Nanobody edits against the kinase from Aurantimonas

The surface in question is a patch of strands edged by helices. Its middle is oily, built largely from methionines, with a proline beside them, while charged residues sit around the rim. It belongs to 4-diphosphocytidyl-2-C-methyl-D-erythritol kinase from Aurantimonas, and the binder covering it is a nanobody. Structures and outcomes alike are computed by prediction models; nothing here is a laboratory result.

Target sequence: MGAAAAPISGRKPFRGMAPKGYRLRMMEPGEAEALLAIRHAAAKPGAQPLAMAEFIRLLLAHEVYVAVAKREDRAVGYAVAGGQGPIYWLVEHNVAPDHRGRGVGTALLDAVTRRARWFGHRTLALAGPVGQDGDASFFRHCGFMPMSRAELPLRPDRDPPPETPVVAATVMVKRL
Starting nanobody: EVQLVESGGGLVQAGGSLRLSCVASGITIDRNILAWYRQPPGNERDWVATISRSSTFYADSVKGRFTVSRDNAKNTLYLQMNSLEPEDTATYYCWDFDSSIWGQGTLVTVSS

In silico complex, binder last:
Amino acid sequence: MGAAAAPISGRKPFRGMAPKGYRLRMMEPGEAEALLAIRHAAAKPGAQPLAMAEFIRLLLAHEVYVAVAKREDRAVGYAVAGGQGPIYWLVEHNVAPDHRGRGVGTALLDAVTRRARWFGHRTLALAGPVGQDGDASFFRHCGFMPMSRAELPLRPDRDPPPETPVVAATVMVKRL
Amino acid sequence: EVQLVESGGGLVQAGGSLRLSCVASGITIDRNILAWYRQPPGNERDWVATISRSSTFYADSVKGRFTVSRDNAKNTLYLQMNSLEPEDTATYYCWDFDSSIWGQGTLVTVSS
Repeated sequence: MGAAAAPISGRKPFRGMAPKGYRLRMMEPGEAEALLAIRHAAAKPGAQPLAMAEFIRLLLAHEVYVAVAKREDRAVGYAVAGGQGPIYWLVEHNVAPDHRGRGVGTALLDAVTRRARWFGHRTLALAGPVGQDGDASFFRHCGFMPMSRAELPLRPDRDPPPETPVVAATVMVKRL
Repeated sequence: EVQLVESGGGLVQAGGSLRLSCVASGITIDRNILAWYRQPPGNERDWVATISRSSTFYADSVKGRFTVSRDNAKNTLYLQMNSLEPEDTATYYCWDFDSSIWGQGTLVTVSS
């Protein structure tokens, strides 16, 4: 596990957060194939697949949150996030289709949110399309609102760009 | 100290119009990112509209019917609400992004 993938100080916020039958944790070594399978299963028709090497680079550059179904003892959802100064960017947020509607997506978002607060980030932001089914509706109901990327409180000389570039002019944000 | 005070709520018939006001102090309204939210009875607070120096944004449920604007001379944010529907019944709140300060809210009731 690379140092960027497993910051020690953030693990305590996971206690008591998952809905019954599920557990949240950070990604463990050897999980990239399982998480990519979730990504493919969650993808909308016509979405371009991501090659394994590209997916691994994404995971290694970020903090990766995993939801585990206790009965199956397997990953059924994940989120990928990383910081840029006062902003914590949510890059991916996917739940296996047969586990949707059970609070897993909300629990993953709660974990990301608590980690952002723990690190002192003031704003949680979506780096573009994150997940697939009704993404705008889900995040809107979780308190996100649209905002111009140019108006984010970033200082380019102090807040280097994230590993995954944000290209959309409009982003969805939640003040923490 | 930042303060936001909403007014202009009331009872209105479906199809009618209201204009809500949010008077600000402690901030300069032309520079801040401000939003309107609403909380329907028995439900959670829901985003309605955002205004920044460069852009305005609206929830899909209100596009074409609601307009957010500001009057810098009066340091006041407005929400013009047209073609009101019973589903628009809620307490409406003004909110400042940088300070995270909420106003106290103004109740809008739309009767059929």

Residues are numbered sequentially along each chain. In the starting model, the binder's I33, T50, F57, W95 and F97 lie against the target's oily center, chiefly M145, P146 and M147. Binder residues S52, R53 and S54 hydrogen-bond to the target's E151, and W47 packs on R140, M145 and P146. Each design below applies its edit to the current lead, which at first is the starting nanobody.

1. Q: Position 57 is in CDR2. What does the edit F to T at position 57 do?
A: It is predicted to be strongly damaging, so the starting nanobody remains the current lead. F57 packs on the target's P146, M147 and T170. With T57 the model settles on no reliable interface, so there are no new contacts to read. A likely reason is that threonine is smaller and more polar, offering less to an oily surface.

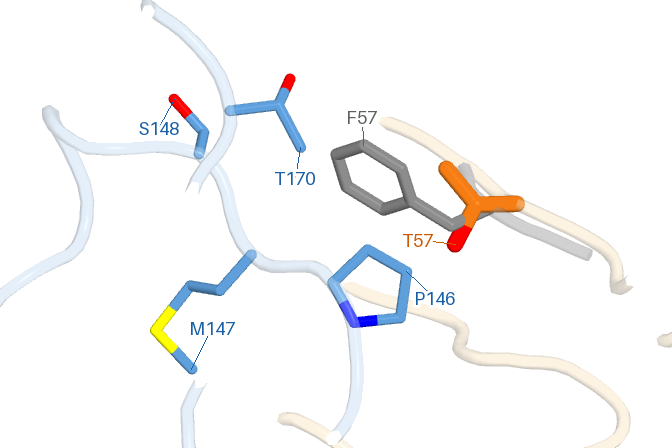
F to T at position 57, with the old side chain in gray, the new one in orange and target residues P146, M147, S148 and T170 in blue. Each close-up shows one of several predicted models, with close polar atoms joined by dashes; the text counts only contacts that most of the models share.

2. Q: Position 50, also in CDR2, holds a threonine that packs on the target's M145. How does T to Q at position 50 fare?
A: Computed binding goes down, and the current lead stands. The model gives no dependable placement for Q50, so the loss cannot be traced to a particular contact. Glutamine is longer and carries a polar amide, which may suit a place beside a methionine poorly.

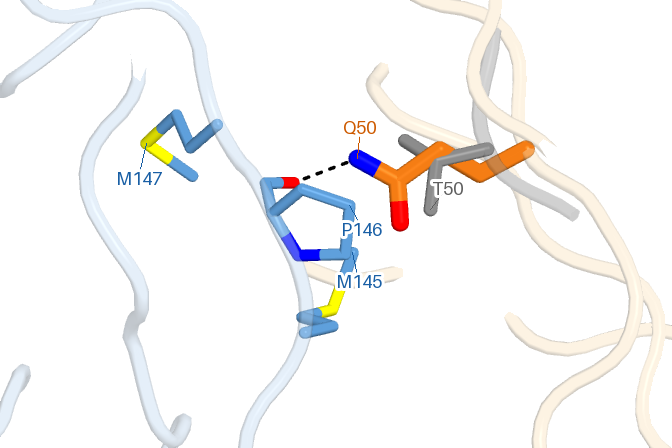
T to Q at position 50, shown with target residues M145, P146 and M147.

3. Q: Back to position 57. What if the ring stays but gains a hydroxyl, F to Y at position 57?
A: The edit is computed to be unfavorable, and F57 stays in the current lead. F57's packing on the target's P146, M147 and T170 has no trustworthy counterpart in the Y57 model. The added hydroxyl is the only chemical difference, so its polarity or its extra bulk is the probable cause.

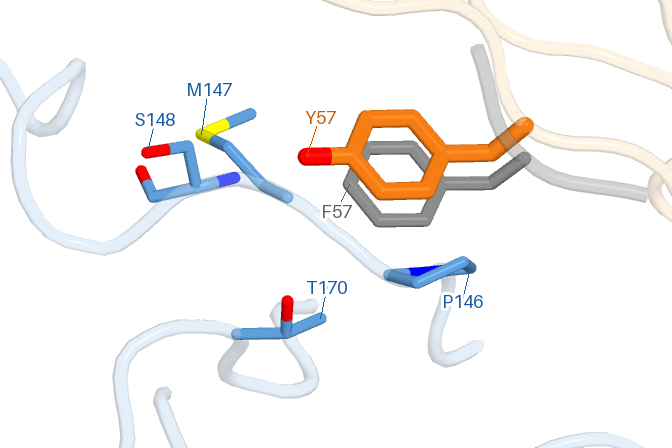
F to Y at position 57, shown with target residues P146, M147, S148 and T170.

4. Q: In CDR1, I33 packs on the target's M147. What follows from I to V at position 33, which trims the side chain slightly?
A: Predicted affinity is higher, and this design becomes the current lead. V33 still packs on M147 and now also lies against E151. Elsewhere, S54 loses its hydrogen bond to E151, and F97 no longer packs on M145. The contacts are therefore mixed and do not fully explain the gain; valine does at least keep the side chain nonpolar.

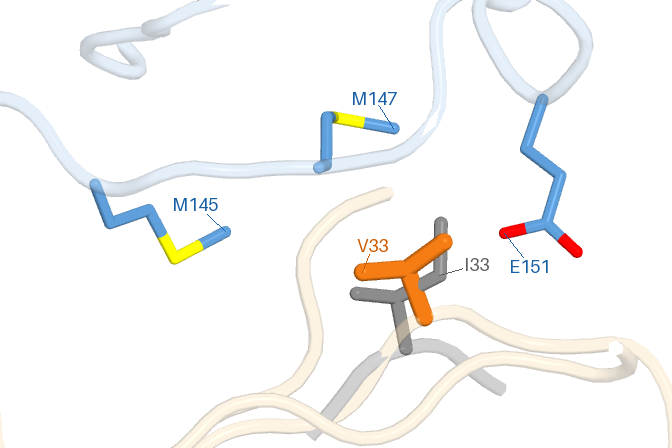
I to V at position 33, shown with target residues M145, M147 and E151.

5. Q: Now a branched, ringless side chain: F to I at position 57. Does it help or hurt?
A: It is predicted to be advantageous, and I57 joins V33 in the current lead. I57 keeps the packing on the target's P146 and M147 but gives up T170. Meanwhile S52 packs on E151, and F97 packs on M145 again. Isoleucine is fully nonpolar, unlike threonine or tyrosine, which may be why it suits this oily spot.

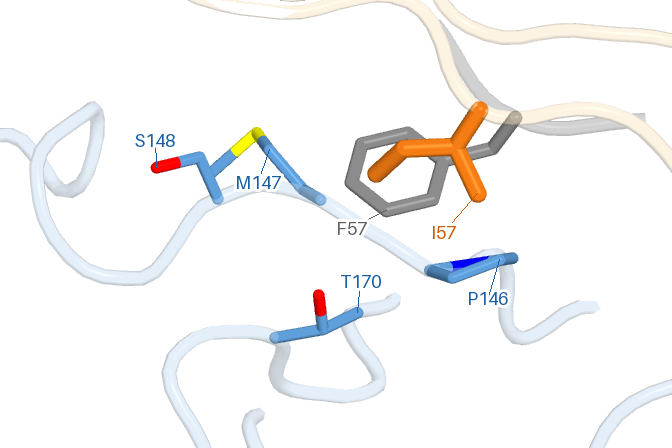
F to I at position 57, shown with target residues P146, M147, S148 and T170.

6. Q: In the current lead, T50's side chain hydrogen-bonds to the backbone of the target's P146. What does T to I at position 50 do?
A: Computed binding goes down, so T50 stays. I50 packs on M145 and P146, and S100 gains packing on R175, yet the hydrogen bond is gone and I57 loses its hold on M147. Isoleucine has no polar group to replace that bond, and the added packing apparently does not compensate.

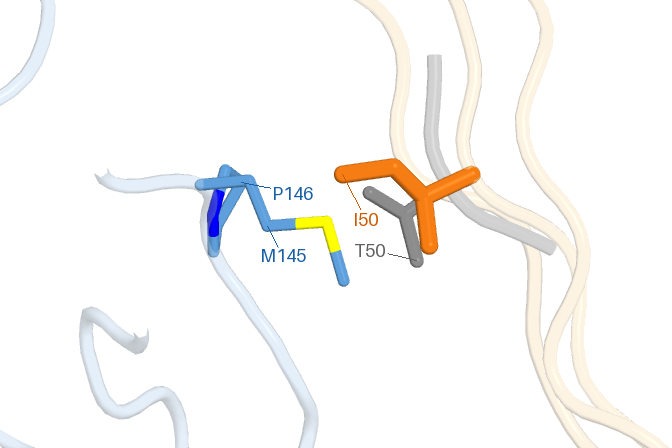
T to I at position 50, shown with target residues M145 and P146.

7. Q: S52 in CDR2 both packs on the target's E151 and hydrogen-bonds to it. What happens with S to V at position 52?
A: The edit is predicted to be damaging, and the current lead is unchanged. V52 still packs on E151 but cannot hydrogen-bond to it through its side chain. F97 picks up K174 while losing M147, and V33 loses E151. The plainest inference is that a charged glutamate prefers a polar partner to an oily one.

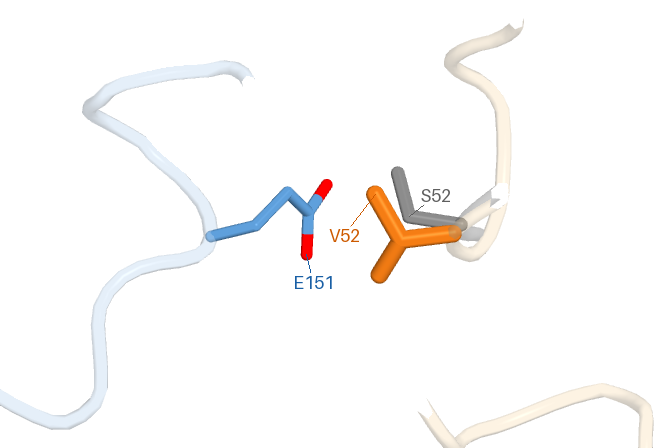
S to V at position 52, with the old binder laid onto the new pose, shown with target residue E151.

8. Q: S100, in CDR3, only grazes the target's R175. Is there room for something large, S to Y at position 100?
A: Computed binding goes down sharply, and S100 is retained. No reliable interface emerges for Y100, so the contacts offer no direct explanation. Tyrosine is much bulkier than serine, and crowding is a reasonable guess.

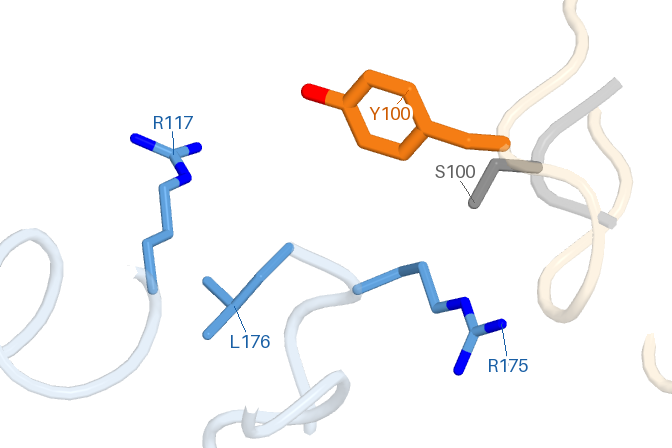
S to Y at position 100, shown with target residues R117, R175 and L176.

9. Q: S55 in CDR2 lies at the edge, with a slight touch on the target's S148. What does S to N at position 55 change?
A: Almost nothing: the edit is predicted to be tolerated, with no real gain, and the current lead stays as it is. N55 makes the same faint contact with S148. One polar side chain replaces another where little depends on it.

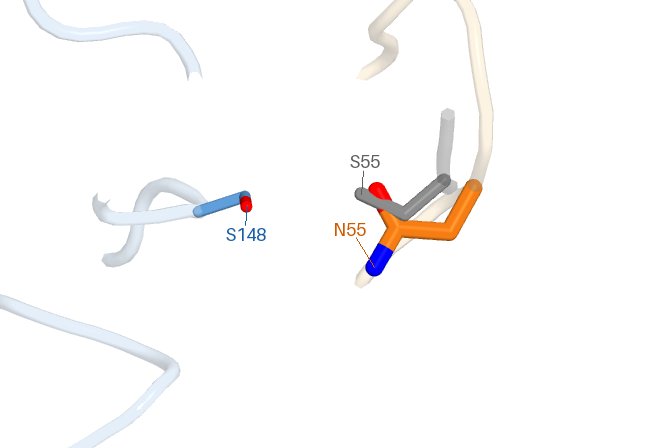
S to N at position 55, shown with target residue S148.

10. Q: Tyrosine has a hydroxyl, as threonine does, but on a large ring. How does T to Y at position 50 fare?
A: It is computed to be highly unfavorable, and T50 remains in the current lead. T50's hydrogen bond to the backbone of the target's P146 has no dependable replacement, because the Y50 model is too uncertain to read. Having a hydroxyl is evidently not enough; the ring's size is the likely problem.

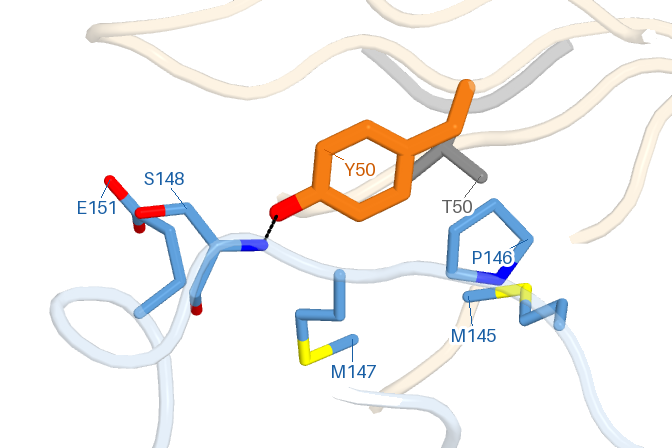
T to Y at position 50, shown with target residues M145, P146, M147, S148 and E151.

11. Q: Two edits arrive together: A to K at position 35 in CDR1, and F to Y at position 97 in CDR3. What does the pair do?
A: Predicted affinity is far lower, and neither edit is carried forward. A35 lightly touches the target's M145. F97 packs on T123, M145, M147, V173 and R175, and its backbone hydrogen-bonds to R175. The new model is not confident about either replacement. Lysine brings a charge and tyrosine a hydroxyl to a largely oily area, but this design cannot say which is to blame.

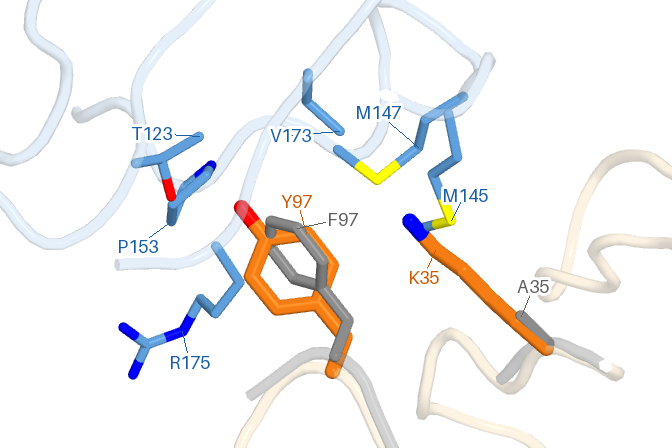
A to K at position 35 and F to Y at position 97, with the variant laid onto the earlier design's pose, shown with target residues T123, M145, M147, P153, V173 and R175.

12. Q: What about a larger aromatic at the same CDR3 position, F to W at position 97?
A: Computed binding goes up, and W97 enters the current lead. It keeps every contact F97 made with the target, including the backbone hydrogen bond to R175, and adds packing on K174. Tryptophan's broader aromatic surface plausibly accounts for the extra reach.

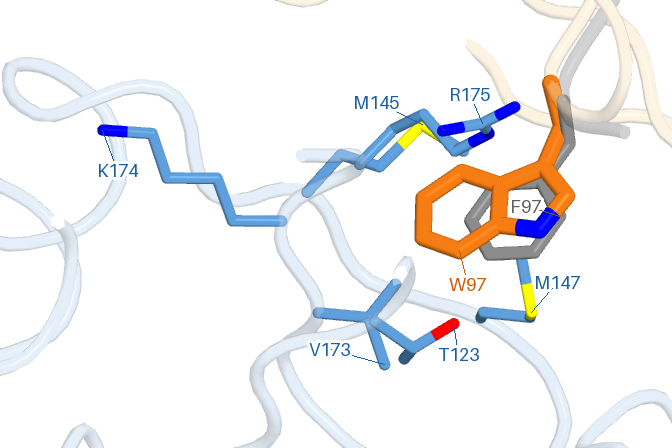
F to W at position 97, shown with target residues T123, M145, M147, V173, K174 and R175.

13. Q: Another pair: D to S at position 30 in CDR1, and S to G at position 55 in CDR2. What is their joint effect?
A: Together they are computed to be favorable, and both join the current lead. Neither position touches the target steadily afterwards; D30 did not before, and S55 only brushed S148. The gains appear elsewhere, as backbone hydrogen bonds from W47 to R140 and from S54 to E151. How the edits lead to these is unclear, and the credit cannot be divided.

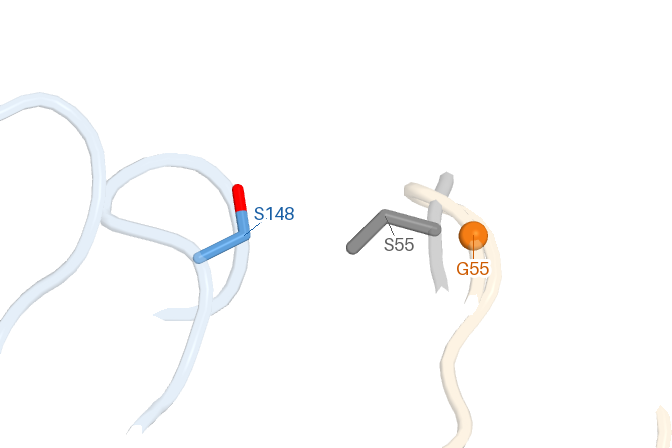
S to G at position 55, from the design that also carries D to S at position 30, shown with target residue S148.

14. Q: S99 in CDR3 just reaches the target's R175. Does S to T at position 99 matter?
A: Hardly: predicted affinity is about level, and S99 is kept. T99 loses even that light touch on R175. So small a contact probably contributes little.

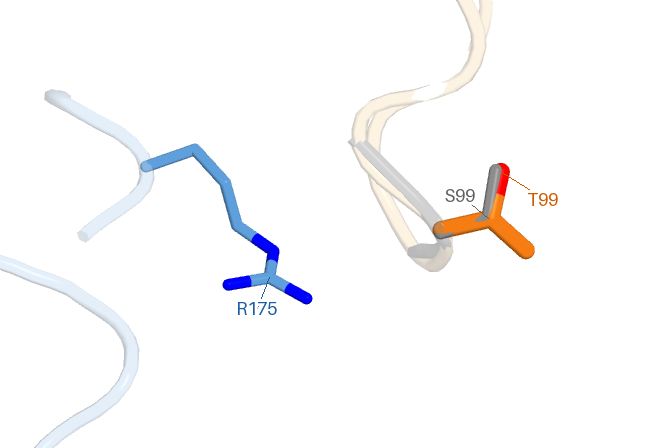
S to T at position 99, shown with target residue R175.

15. Q: Serine keeps threonine's hydroxyl but drops its methyl group. What does T to S at position 50 do?
A: The edit is predicted to be damaging, and T50 stays. S50 only skims the target's M145 and P146, without the hydrogen bond to P146's backbone. The missing methyl may matter here, since the hydroxyl alone does not preserve the contact.

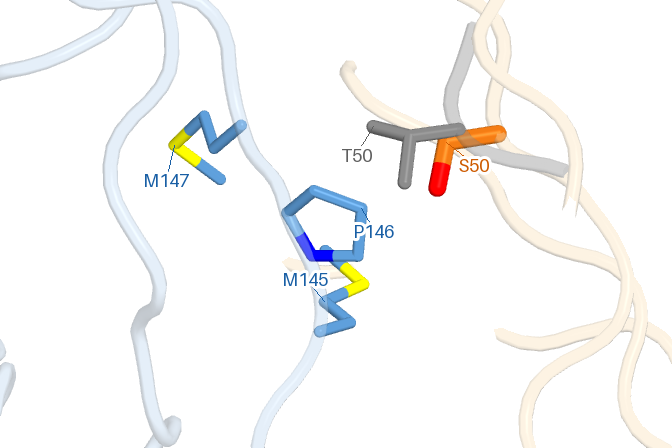
T to S at position 50, shown with target residues M145, P146 and M147.

The overall best is therefore the design from the thirteenth question, carrying V33, I57, W97, S30 and G55. Its computed binding is far higher than the starting nanobody's, and its modelled interface is confident.

Final nanobody: EVQLVESGGGLVQAGGSLRLSCVASGITISRNVLAWYRQPPGNERDWVATISRSGTIYADSVKGRFTVSRDNAKNTLYLQMNSLEPEDTATYYCWDWDSSIWGQGTLVTVSS

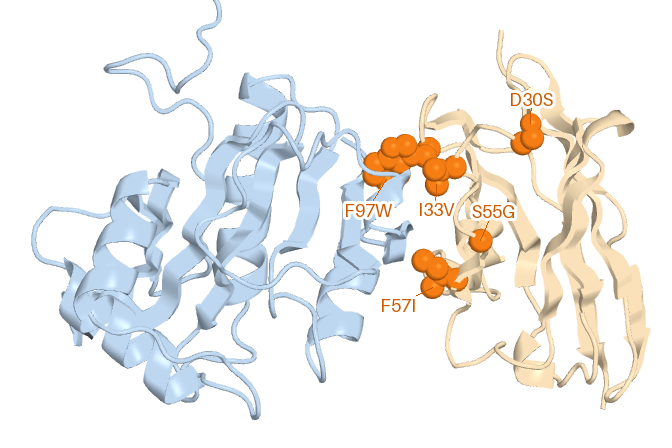
The whole final complex, with the target in pale blue, the binder in pale orange and the side chains that differ from the start as orange spheres.

What does this target want from a binder? The predictions favor an oily center with polar contacts around it. At position 97, a broad aromatic is favored: tryptophan spans the target's M145, M147 and V173 and reaches K174 and R175. Tyrosine there was tried only alongside K35, so its own effect remains open. At position 57, the predictions favor a purely nonpolar side chain, with isoleucine ahead of phenylalanine, and both threonine and tyrosine are disfavored. At position 33, valine is preferred to isoleucine against M147.

Position 50 is the most exacting. Threonine, small with both a hydroxyl and a methyl, is favored over glutamine, isoleucine, tyrosine and serine. At position 52, serine's hydrogen bond to E151 looks worth keeping, and valine is a poor trade. In the final model, D46 also forms a salt bridge with R140, though no edit tests it.

At the edge, positions 55 and 99 tolerate small changes, but tyrosine at position 100 is best avoided. S30 and G55 are favored as a pair, with their separate shares unknown.